# Nanobody design against a ferritin-like protein

The target is a ferritin-like domain-containing protein from Nocardioidaceae.

Target sequence: MTPLQALQRTLAGEHAAVYVYGVLGGRVSLSREPELAGLLSTAYVVHRGRRDQLTAMVRAKGGDPVAAEVSYELPNAATTQAQLRSAALVTERRCSATYADMAGSTSRADRRWAVDALTDTAVRELGFGGRPDAYPGVAEL

Starting nanobody, numbered sequentially along the chain: QVQLVESGGGLVQAEGSLRLSCLVSGDISSLQNVGWYRQAPGKQREFVARILGADKLYYADSVRGRFTISKDNSKKTLYLQMGSLQPEDTAVYYCRLEFFGDYWGQGTQVTVSS

Modelled complex:
Amino acid sequence: MTPLQALQRTLAGEHAAVYVYGVLGGRVSLSREPELAGLLSTAYVVHRGRRDQLTAMVRAKGGDPVAAEVSYELPNAATTQAQLRSAALVTERRCSATYADMAGSTSRADRRWAVDALTDTAVRELGFGGRPDAYPGVAEL
Amino acid sequence: QVQLVESGGGLVQAEGSLRLSCLVSGDISSLQNVGWYRQAPGKQREFVARILGADKLYYADSVRGRFTISKDNSKKTLYLQMGSLQPEDTAVYYCRLEFFGDYWGQGTQVTVSS
């Protein structure tokens, strides 16, 4: 996988994450689940930021950033607050696998970006009730 | 509905200090993903400082060591303590909250004279 292909695949993953978190945010109960709402809101901000960064990185390599799809399949039905938390965890694990692949396919600043994203995602998985992996992202491969 | 109102701007001499406040009203449980941006005349709005999630602090390089962002969840208020102010810090300062949407205040003018 070329560095540009890795960036584009990672950007495609961010488009999916932004969509999913947008849906989860519309369903979370602020009154009953204020902690989960905060975690989902923060994740939404982070993934939008990563999308924008990857867009710029693709353009810097002379590529045309891949567009988002109109919609994406959710990891589950996302109808209960427990399902919202589980969907967020699955989303982070999918992103973690993508960041690990990007780190393996890139170098220098791009690899540093991927490693930082891996580290941040591992912490976020803990917030959604995940277990820390010994090697972030690798266990999902 | 979420509303943000800045206050505390004004005229100050170089090397002076100012504290900005941003009162957040509406249906939120706590201040998360809140920050300060500024826009000088003829320039694009730029990042100043933010709190990501509950407690991760980030600063623009131009203000690191001079400005301190903080918040008080019980008062629903975001603060920016600005020290060692210089004429290039002159701008309209905006507070921002990101919660599945993008909320901005109306801005408060800060003018630093030499």

All structures and binding outcomes here are computed predictions rather than measurements.

## 1. D27->E

Q: What happens when an acidic side chain in the binder's CDR1 is lengthened by D27->E?

A: The mutant outperforms the starting design in silico and becomes the parent, the design on which further swaps are made and judged. D27 only grazes the target's L30, and E27 does the same. The swap keeps the negative charge and adds a methylene group, but the contacts do not explain the gain.

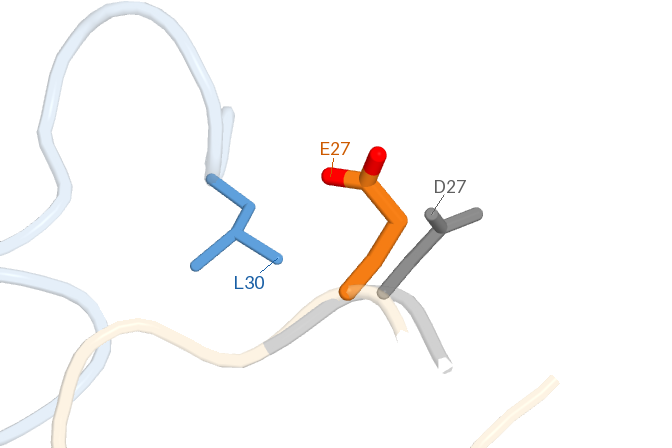
D27->E near target L30, with the old side chain in gray, the new one in orange and target residues in blue. Here and below, any dashes link polar atoms that lie close in one sampled model; the text counts only contacts that most of the models share.

## 2. S29->F

Q: How does an aromatic ring fare in CDR1, with S29->F?

A: It underperforms the parent in silico by a wide margin and is dropped. The binder's small S29 rests against the target's P34, whereas the mutant has no reliable predicted placement. Aromatic rings often pair well with proline, but this position may lack room for one.

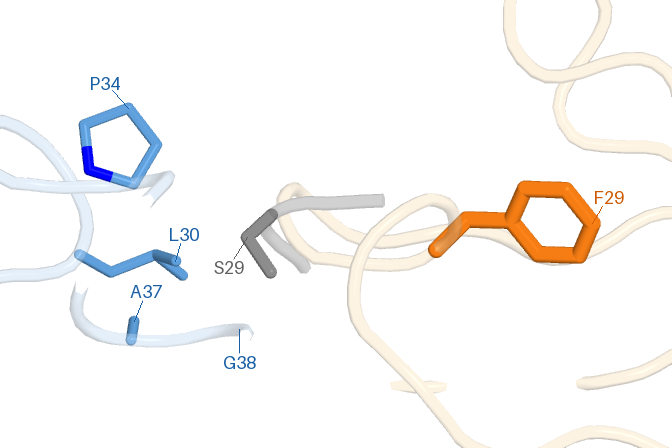
S29->F laid onto the parent's pose, with target L30, P34, A37 and G38.

## 3. E98->A

Q: What follows from trimming a CDR3 side chain with E98->A?

A: In silico, this mutant underperforms badly, so E98 stays. In the parent, E98 lies against the target's V45 and makes a backbone hydrogen bond to the target's S41. The alanine version cannot be placed with confidence. Since alanine still has the backbone groups, the loss probably reflects the missing side chain, through its packing or its charge.

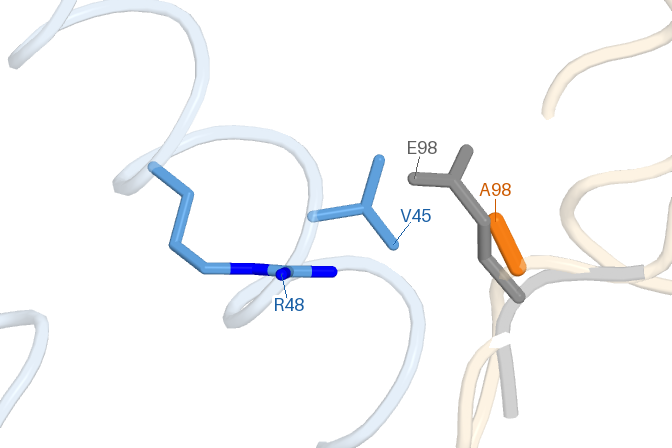
E98->A overlaid on the parent's pose, beside target V45 and R48.

## 4. N33->L

Q: Leucine is close to asparagine in size, so what does N33->L do in CDR1?

A: The swap underperforms heavily in silico and is set aside. The binder's N33 hydrogen-bonds to the target's T42 while fitting against both T42 and V45. With leucine, no dependable binding arrangement emerges. Its side chain cannot form hydrogen bonds, which suggests that filling the space is not enough here.

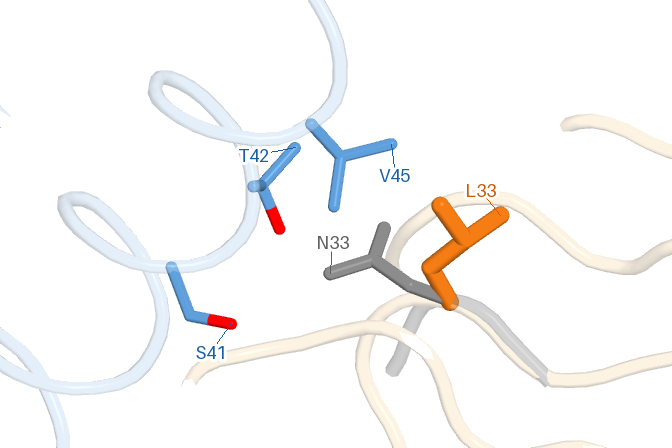
N33->L superimposed on the parent's pose, with target S41, T42 and V45.

## 5. L52->V

Q: How does the design respond to a shorter hydrophobic residue in CDR2, L52->V?

A: The mutant underperforms in silico, and the parent keeps L52. That leucine sits against the target's V46, while valine loses this contact and only brushes the target's T42 and V45. Both side chains are nonpolar, so the likely difference is reach: valine branches close to the backbone and seems to stop short of the helix surface.

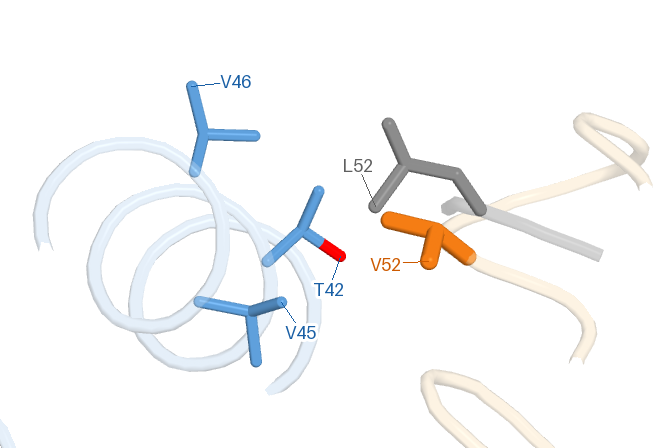
L52->V with target T42, V45 and V46.

## 6. N33->F

Q: What does a phenyl ring bring to CDR1 in N33->F?

A: This mutant underperforms the parent in silico and is not kept. The binder is modelled in a different pose, where F33 lies against the target's Q8, R9 and A12. The asparagine's hydrogen bond to target T42 and its packing with T42 and V45 are gone. The ring may fit the original site poorly, and its new contacts evidently do not compensate.

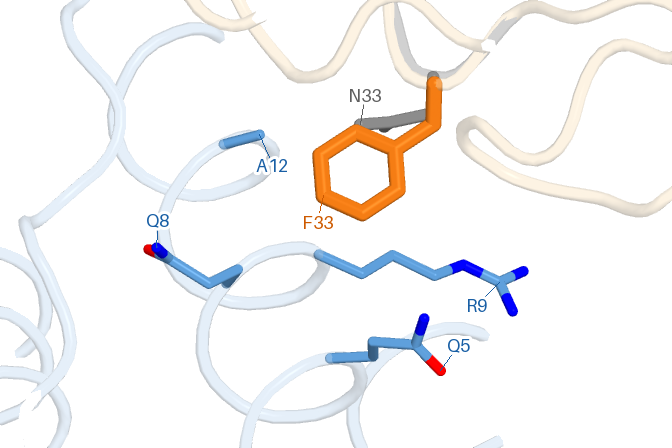
N33->F with the parent binder laid onto the new pose, near target Q5, Q8, R9 and A12.

## 7. E98->Y

Q: What comes of exchanging acid for aromatic in CDR3, with E98->Y?

A: The result underperforms sharply in silico, leaving the parent unchanged. Tyrosine might be expected to cover the target's V45, as E98 does, yet the mutant's position on the target is uncertain. Both a small and a large neutral residue have now done poorly, which points toward a role for the negative charge.

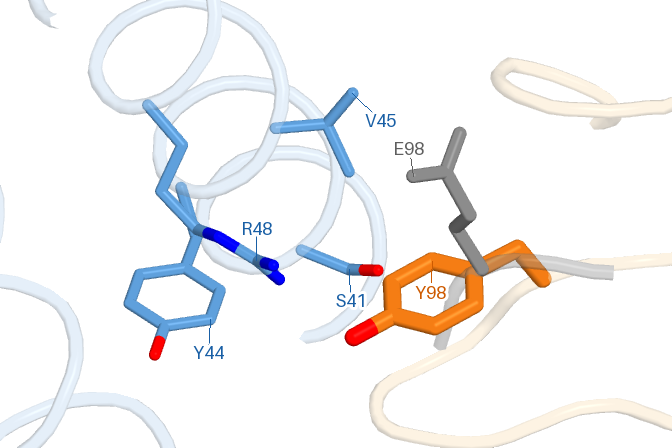
E98->Y with target S41, Y44, V45 and R48.

## 8. G53->K

Q: What is the effect of adding a long, positive side chain to CDR2 through G53->K?

A: It underperforms in silico by a large amount and is discarded. The binder's G53 makes only glancing contact with the target's T42, and the lysine mutant yields no trustworthy complex. Glycine may matter because it takes up so little space, or because it allows backbone angles that other residues resist.

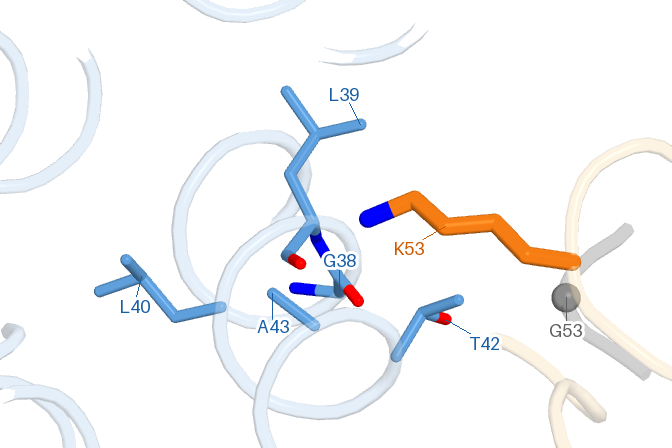
G53->K laid onto the parent's pose, with target G38, L39, L40, T42 and A43.

## 9. N33->V

Q: How does a compact, branched residue fare in CDR1, with N33->V?

A: Valine underperforms severely in silico, and N33 remains. No convincing pose is found to replace the one in which asparagine meets the target's T42 and V45. Small, medium and large nonpolar replacements have all lost ground, so the shared cause is probably removal of the amide that hydrogen-bonds to T42.

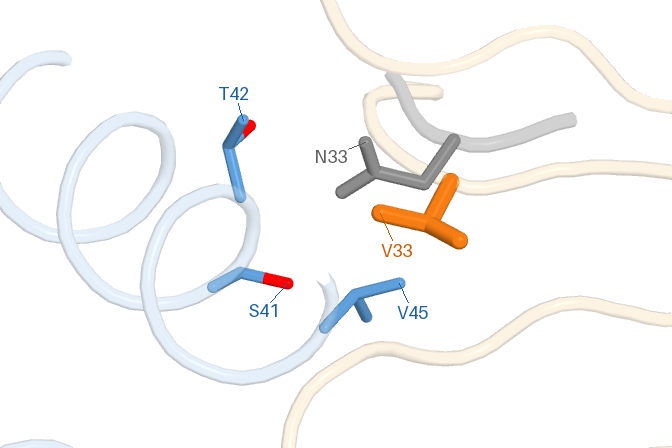
N33->V with target S41, T42 and V45.

## 10. E98->M

Q: What happens when CDR3 receives a flexible, uncharged side chain through E98->M?

A: The mutant greatly underperforms the parent in silico and goes no further. Methionine is about as long as glutamate and could in principle lie along the target's V45, but the predicted complex is unreliable. This strengthens the inference that the binder needs an acidic group here, beyond mere length.

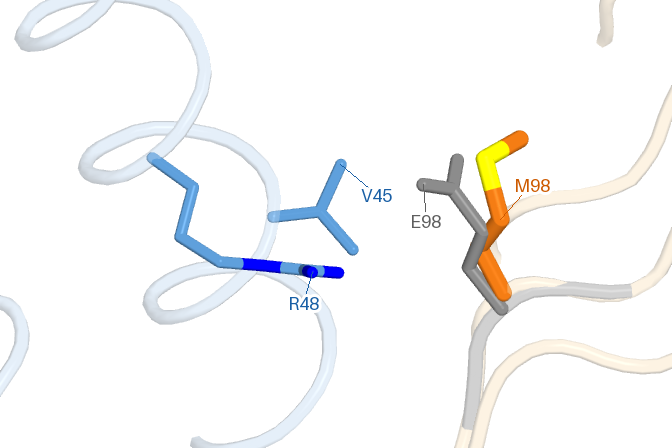
E98->M overlaid on the parent's pose, beside target V45 and R48.

## 11. F100->Y

Q: What difference does one hydroxyl group make in CDR3, with F100->Y?

A: In silico the swap underperforms by a long way, so F100 is retained. The binder's phenylalanine nestles among the target's G25, L40, S41 and Y44, while the tyrosine mutant has no well-defined placement. If the ring already fills this largely nonpolar hollow, a hydroxyl could crowd it or be buried without a partner.

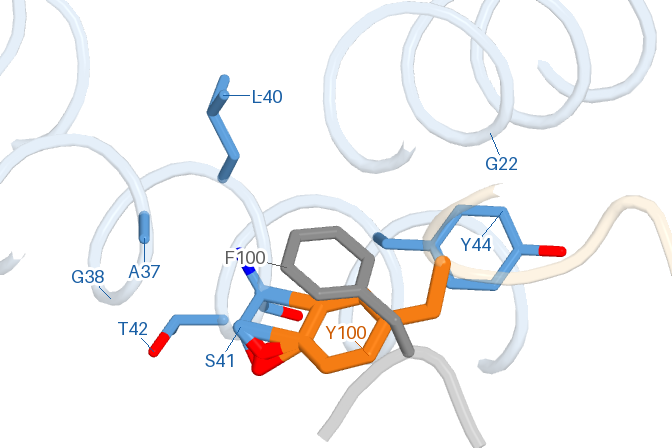
F100->Y with target G22, A37, G38, L40, S41, T42 and Y44.

## 12. E98->D

Q: How does a shorter acid perform in CDR3, with E98->D?

A: This mutant outperforms the parent in silico and takes its place, carrying E27 and D98 forward. Aspartate keeps the backbone hydrogen bond to the target's S41 and the contact with V45, and adds a salt bridge to the target's R48. The binder's L52 also gains contact with V45. The shorter side chain probably holds its carboxylate at a better distance from the arginine, and a positive neighbour would help explain why the neutral replacements did poorly.

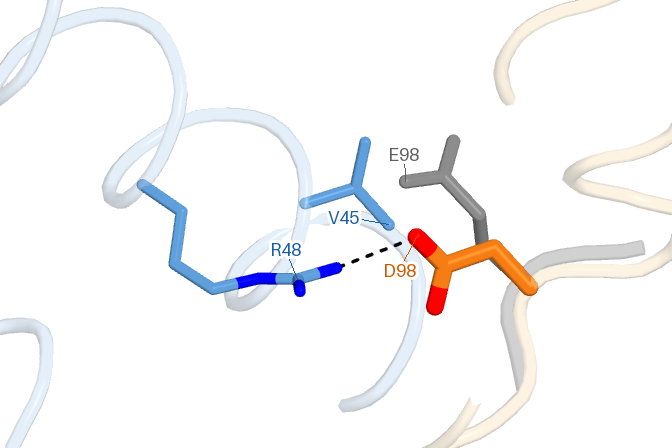
E98->D with target V45 and R48.

## 13. F100->H

Q: What does a different ring do in CDR3, with F100->H?

A: It underperforms the new parent drastically in silico and is rejected. F100 fits against the target's G25, L40, S41 and Y44, but with histidine the binder cannot be reliably positioned. Histidine is smaller and more polar, so it probably fills the hollow less well and pays more for leaving water.

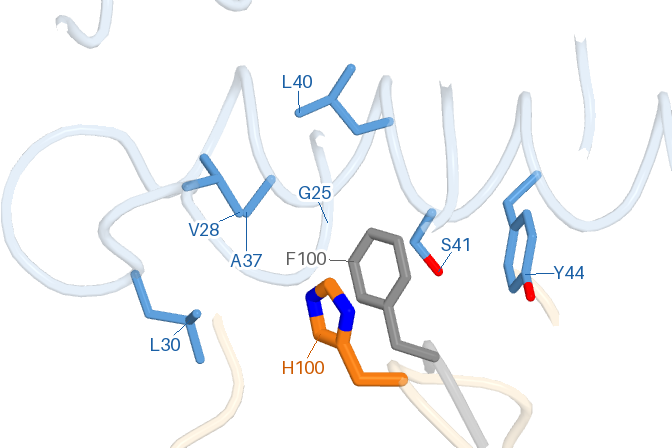
F100->H laid onto the parent's pose, with target G25, V28, L30, A37, L40, S41 and Y44.

## 14. F100->M

Q: What follows when that CDR3 ring gives way to a nonpolar chain, in F100->M?

A: The mutant underperforms steeply in silico, and the parent stands. Again the prediction settles on no credible arrangement. Methionine is hydrophobic but flexible, and it lacks the flat face that F100 offers to the hollow lined by the target's G25 and Y44. Shape seems to count here as well as hydrophobicity.

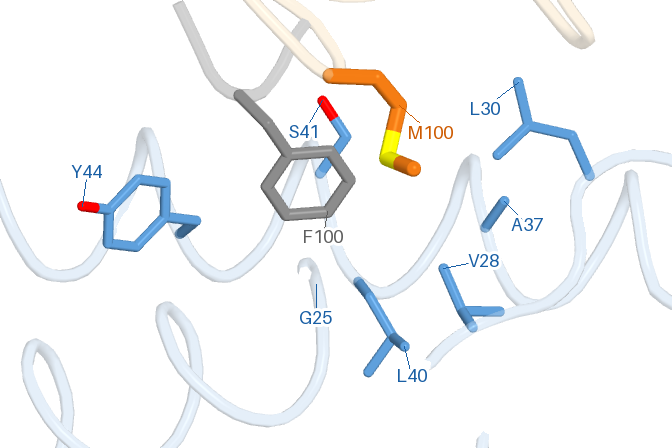
F100->M overlaid on the parent's pose, with target G25, V28, L30, A37, L40, S41 and Y44.

## 15. F100->Y

Q: How does F100->Y fare now that the parent carries D98?

A: Once more it underperforms by a wide margin in silico and is not adopted. The parent's F100 still sits among the target's G25, L40, S41 and Y44, and the mutant's placement is still in doubt. The nearby D98 does not rescue tyrosine, consistent with a poor local fit for the hydroxyl.

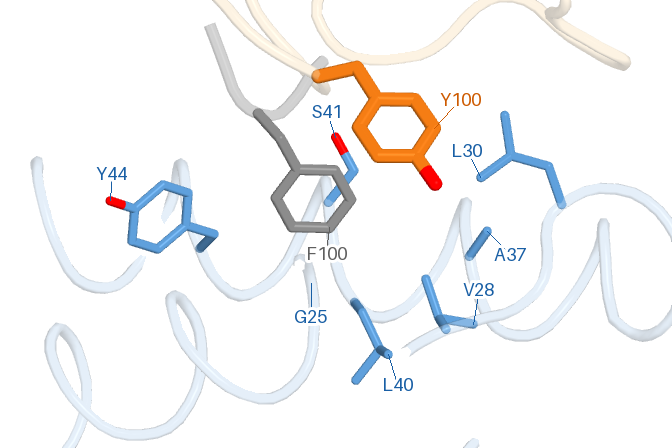
F100->Y superimposed on the parent's pose, with target G25, V28, L30, A37, L40, S41 and Y44.

## 16. G53->R

Q: What does arginine do in CDR2, with G53->R?

A: Arginine underperforms heavily in silico, so G53 stays. The glycine's faint contact with the target's T42 gives way to a complex too uncertain to interpret. Like lysine, arginine is both long and positive, so these swaps cannot separate the effects of charge, bulk and lost backbone freedom.

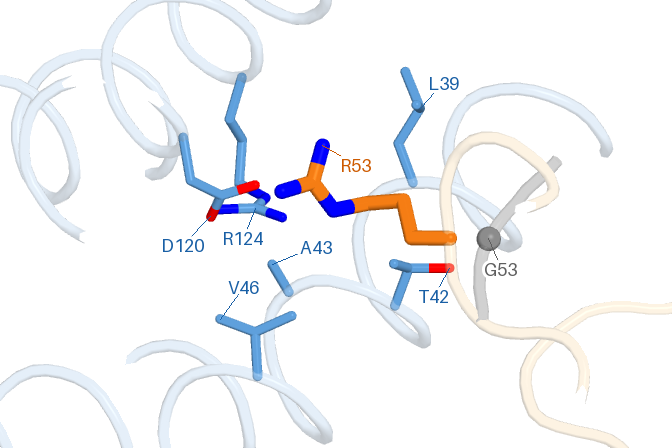
G53->R laid onto the parent's pose, with target L39, T42, A43, V46, D120 and R124.

## 17. S30->I

Q: What comes of placing a branched, nonpolar residue in CDR1, with S30->I?

A: The mutant outperforms the parent in silico and becomes the new parent, keeping E27 and D98. The binder's S30 has no consistent contact with the target, whereas I30 settles against the target's P34. Meanwhile, the binder's S29 loses its own contact with that proline. The trade probably pays because isoleucine offers the proline ring a larger nonpolar surface than serine does.

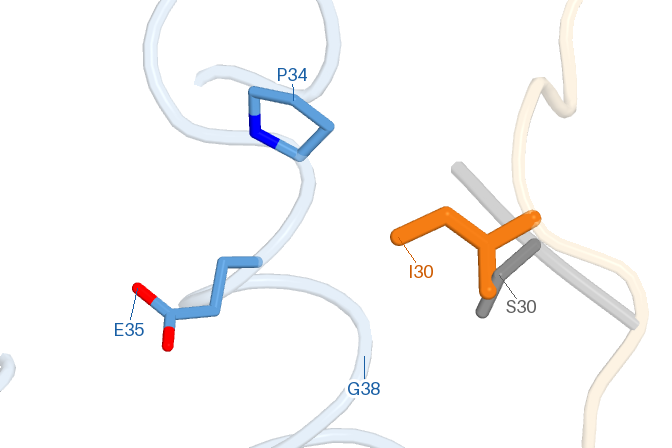
S30->I with target P34, E35 and G38.

## 18. G53->N

Q: How does a modest, neutral side chain fare in CDR2, with G53->N?

A: It underperforms the parent in silico by a large margin and is dropped. N53 rests against the target's T42, which glycine only skims, so the added contact does not explain the result. Because a neutral residue does poorly alongside lysine and arginine, positive charge cannot be the whole cause. A need for glycine's small size or flexible backbone would fit all three.

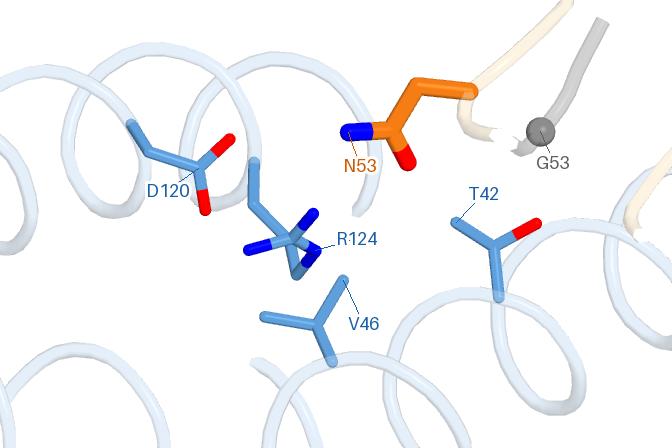
G53->N with target T42, V46, D120 and R124.

## The best design

The best design is mutant 17, which combines D27->E, E98->D and S30->I. It far outperforms the starting nanobody in silico, and its interface is predicted with confidence.

Final sequence: QVQLVESGGGLVQAEGSLRLSCLVSGEISILQNVGWYRQAPGKQREFVARILGADKLYYADSVRGRFTISKDNSKKTLYLQMGSLQPEDTAVYYCRLDFFGDYWGQGTQVTVSS

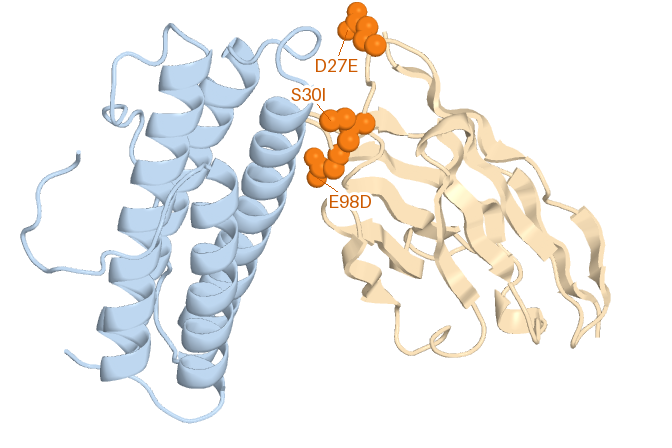
The whole final complex, with the target in pale blue, the binder in pale orange and side chains that differ from the start as orange spheres.

## What this target wants from a binder

The predictions favor a binder that lies along the target helix bearing S41, T42 and V45. In CDR3, they favor phenylalanine at 100, in the hollow formed by target G25, L40, S41 and Y44, and a short acid at 98 to pair with target R48. The binder's F99 adds nonpolar contact with target L30, A37 and S41, though it is not varied here.

In CDR1, the predictions favor asparagine at 33, hydrogen-bonding to target S41 and T42, and isoleucine at 30 against target P34. Glutamate is preferred to aspartate at 27 for reasons that remain unclear. The binder's I28 meets target L30, and its Q32 touches target G38 and hydrogen-bonds to T42, but neither is tested by a swap.

In CDR2, they favor leucine at 52, long enough to reach target V45 and V46, followed by glycine at 53. The binder's K56, also untested, forms a salt bridge with target D120.

The binder changes to avoid, by these predictions, are phenylalanine at 29, nonpolar residues at 33, shortening 52 to valine, adding a side chain at 53, removing the charge at 98, and replacing F100, even with tyrosine.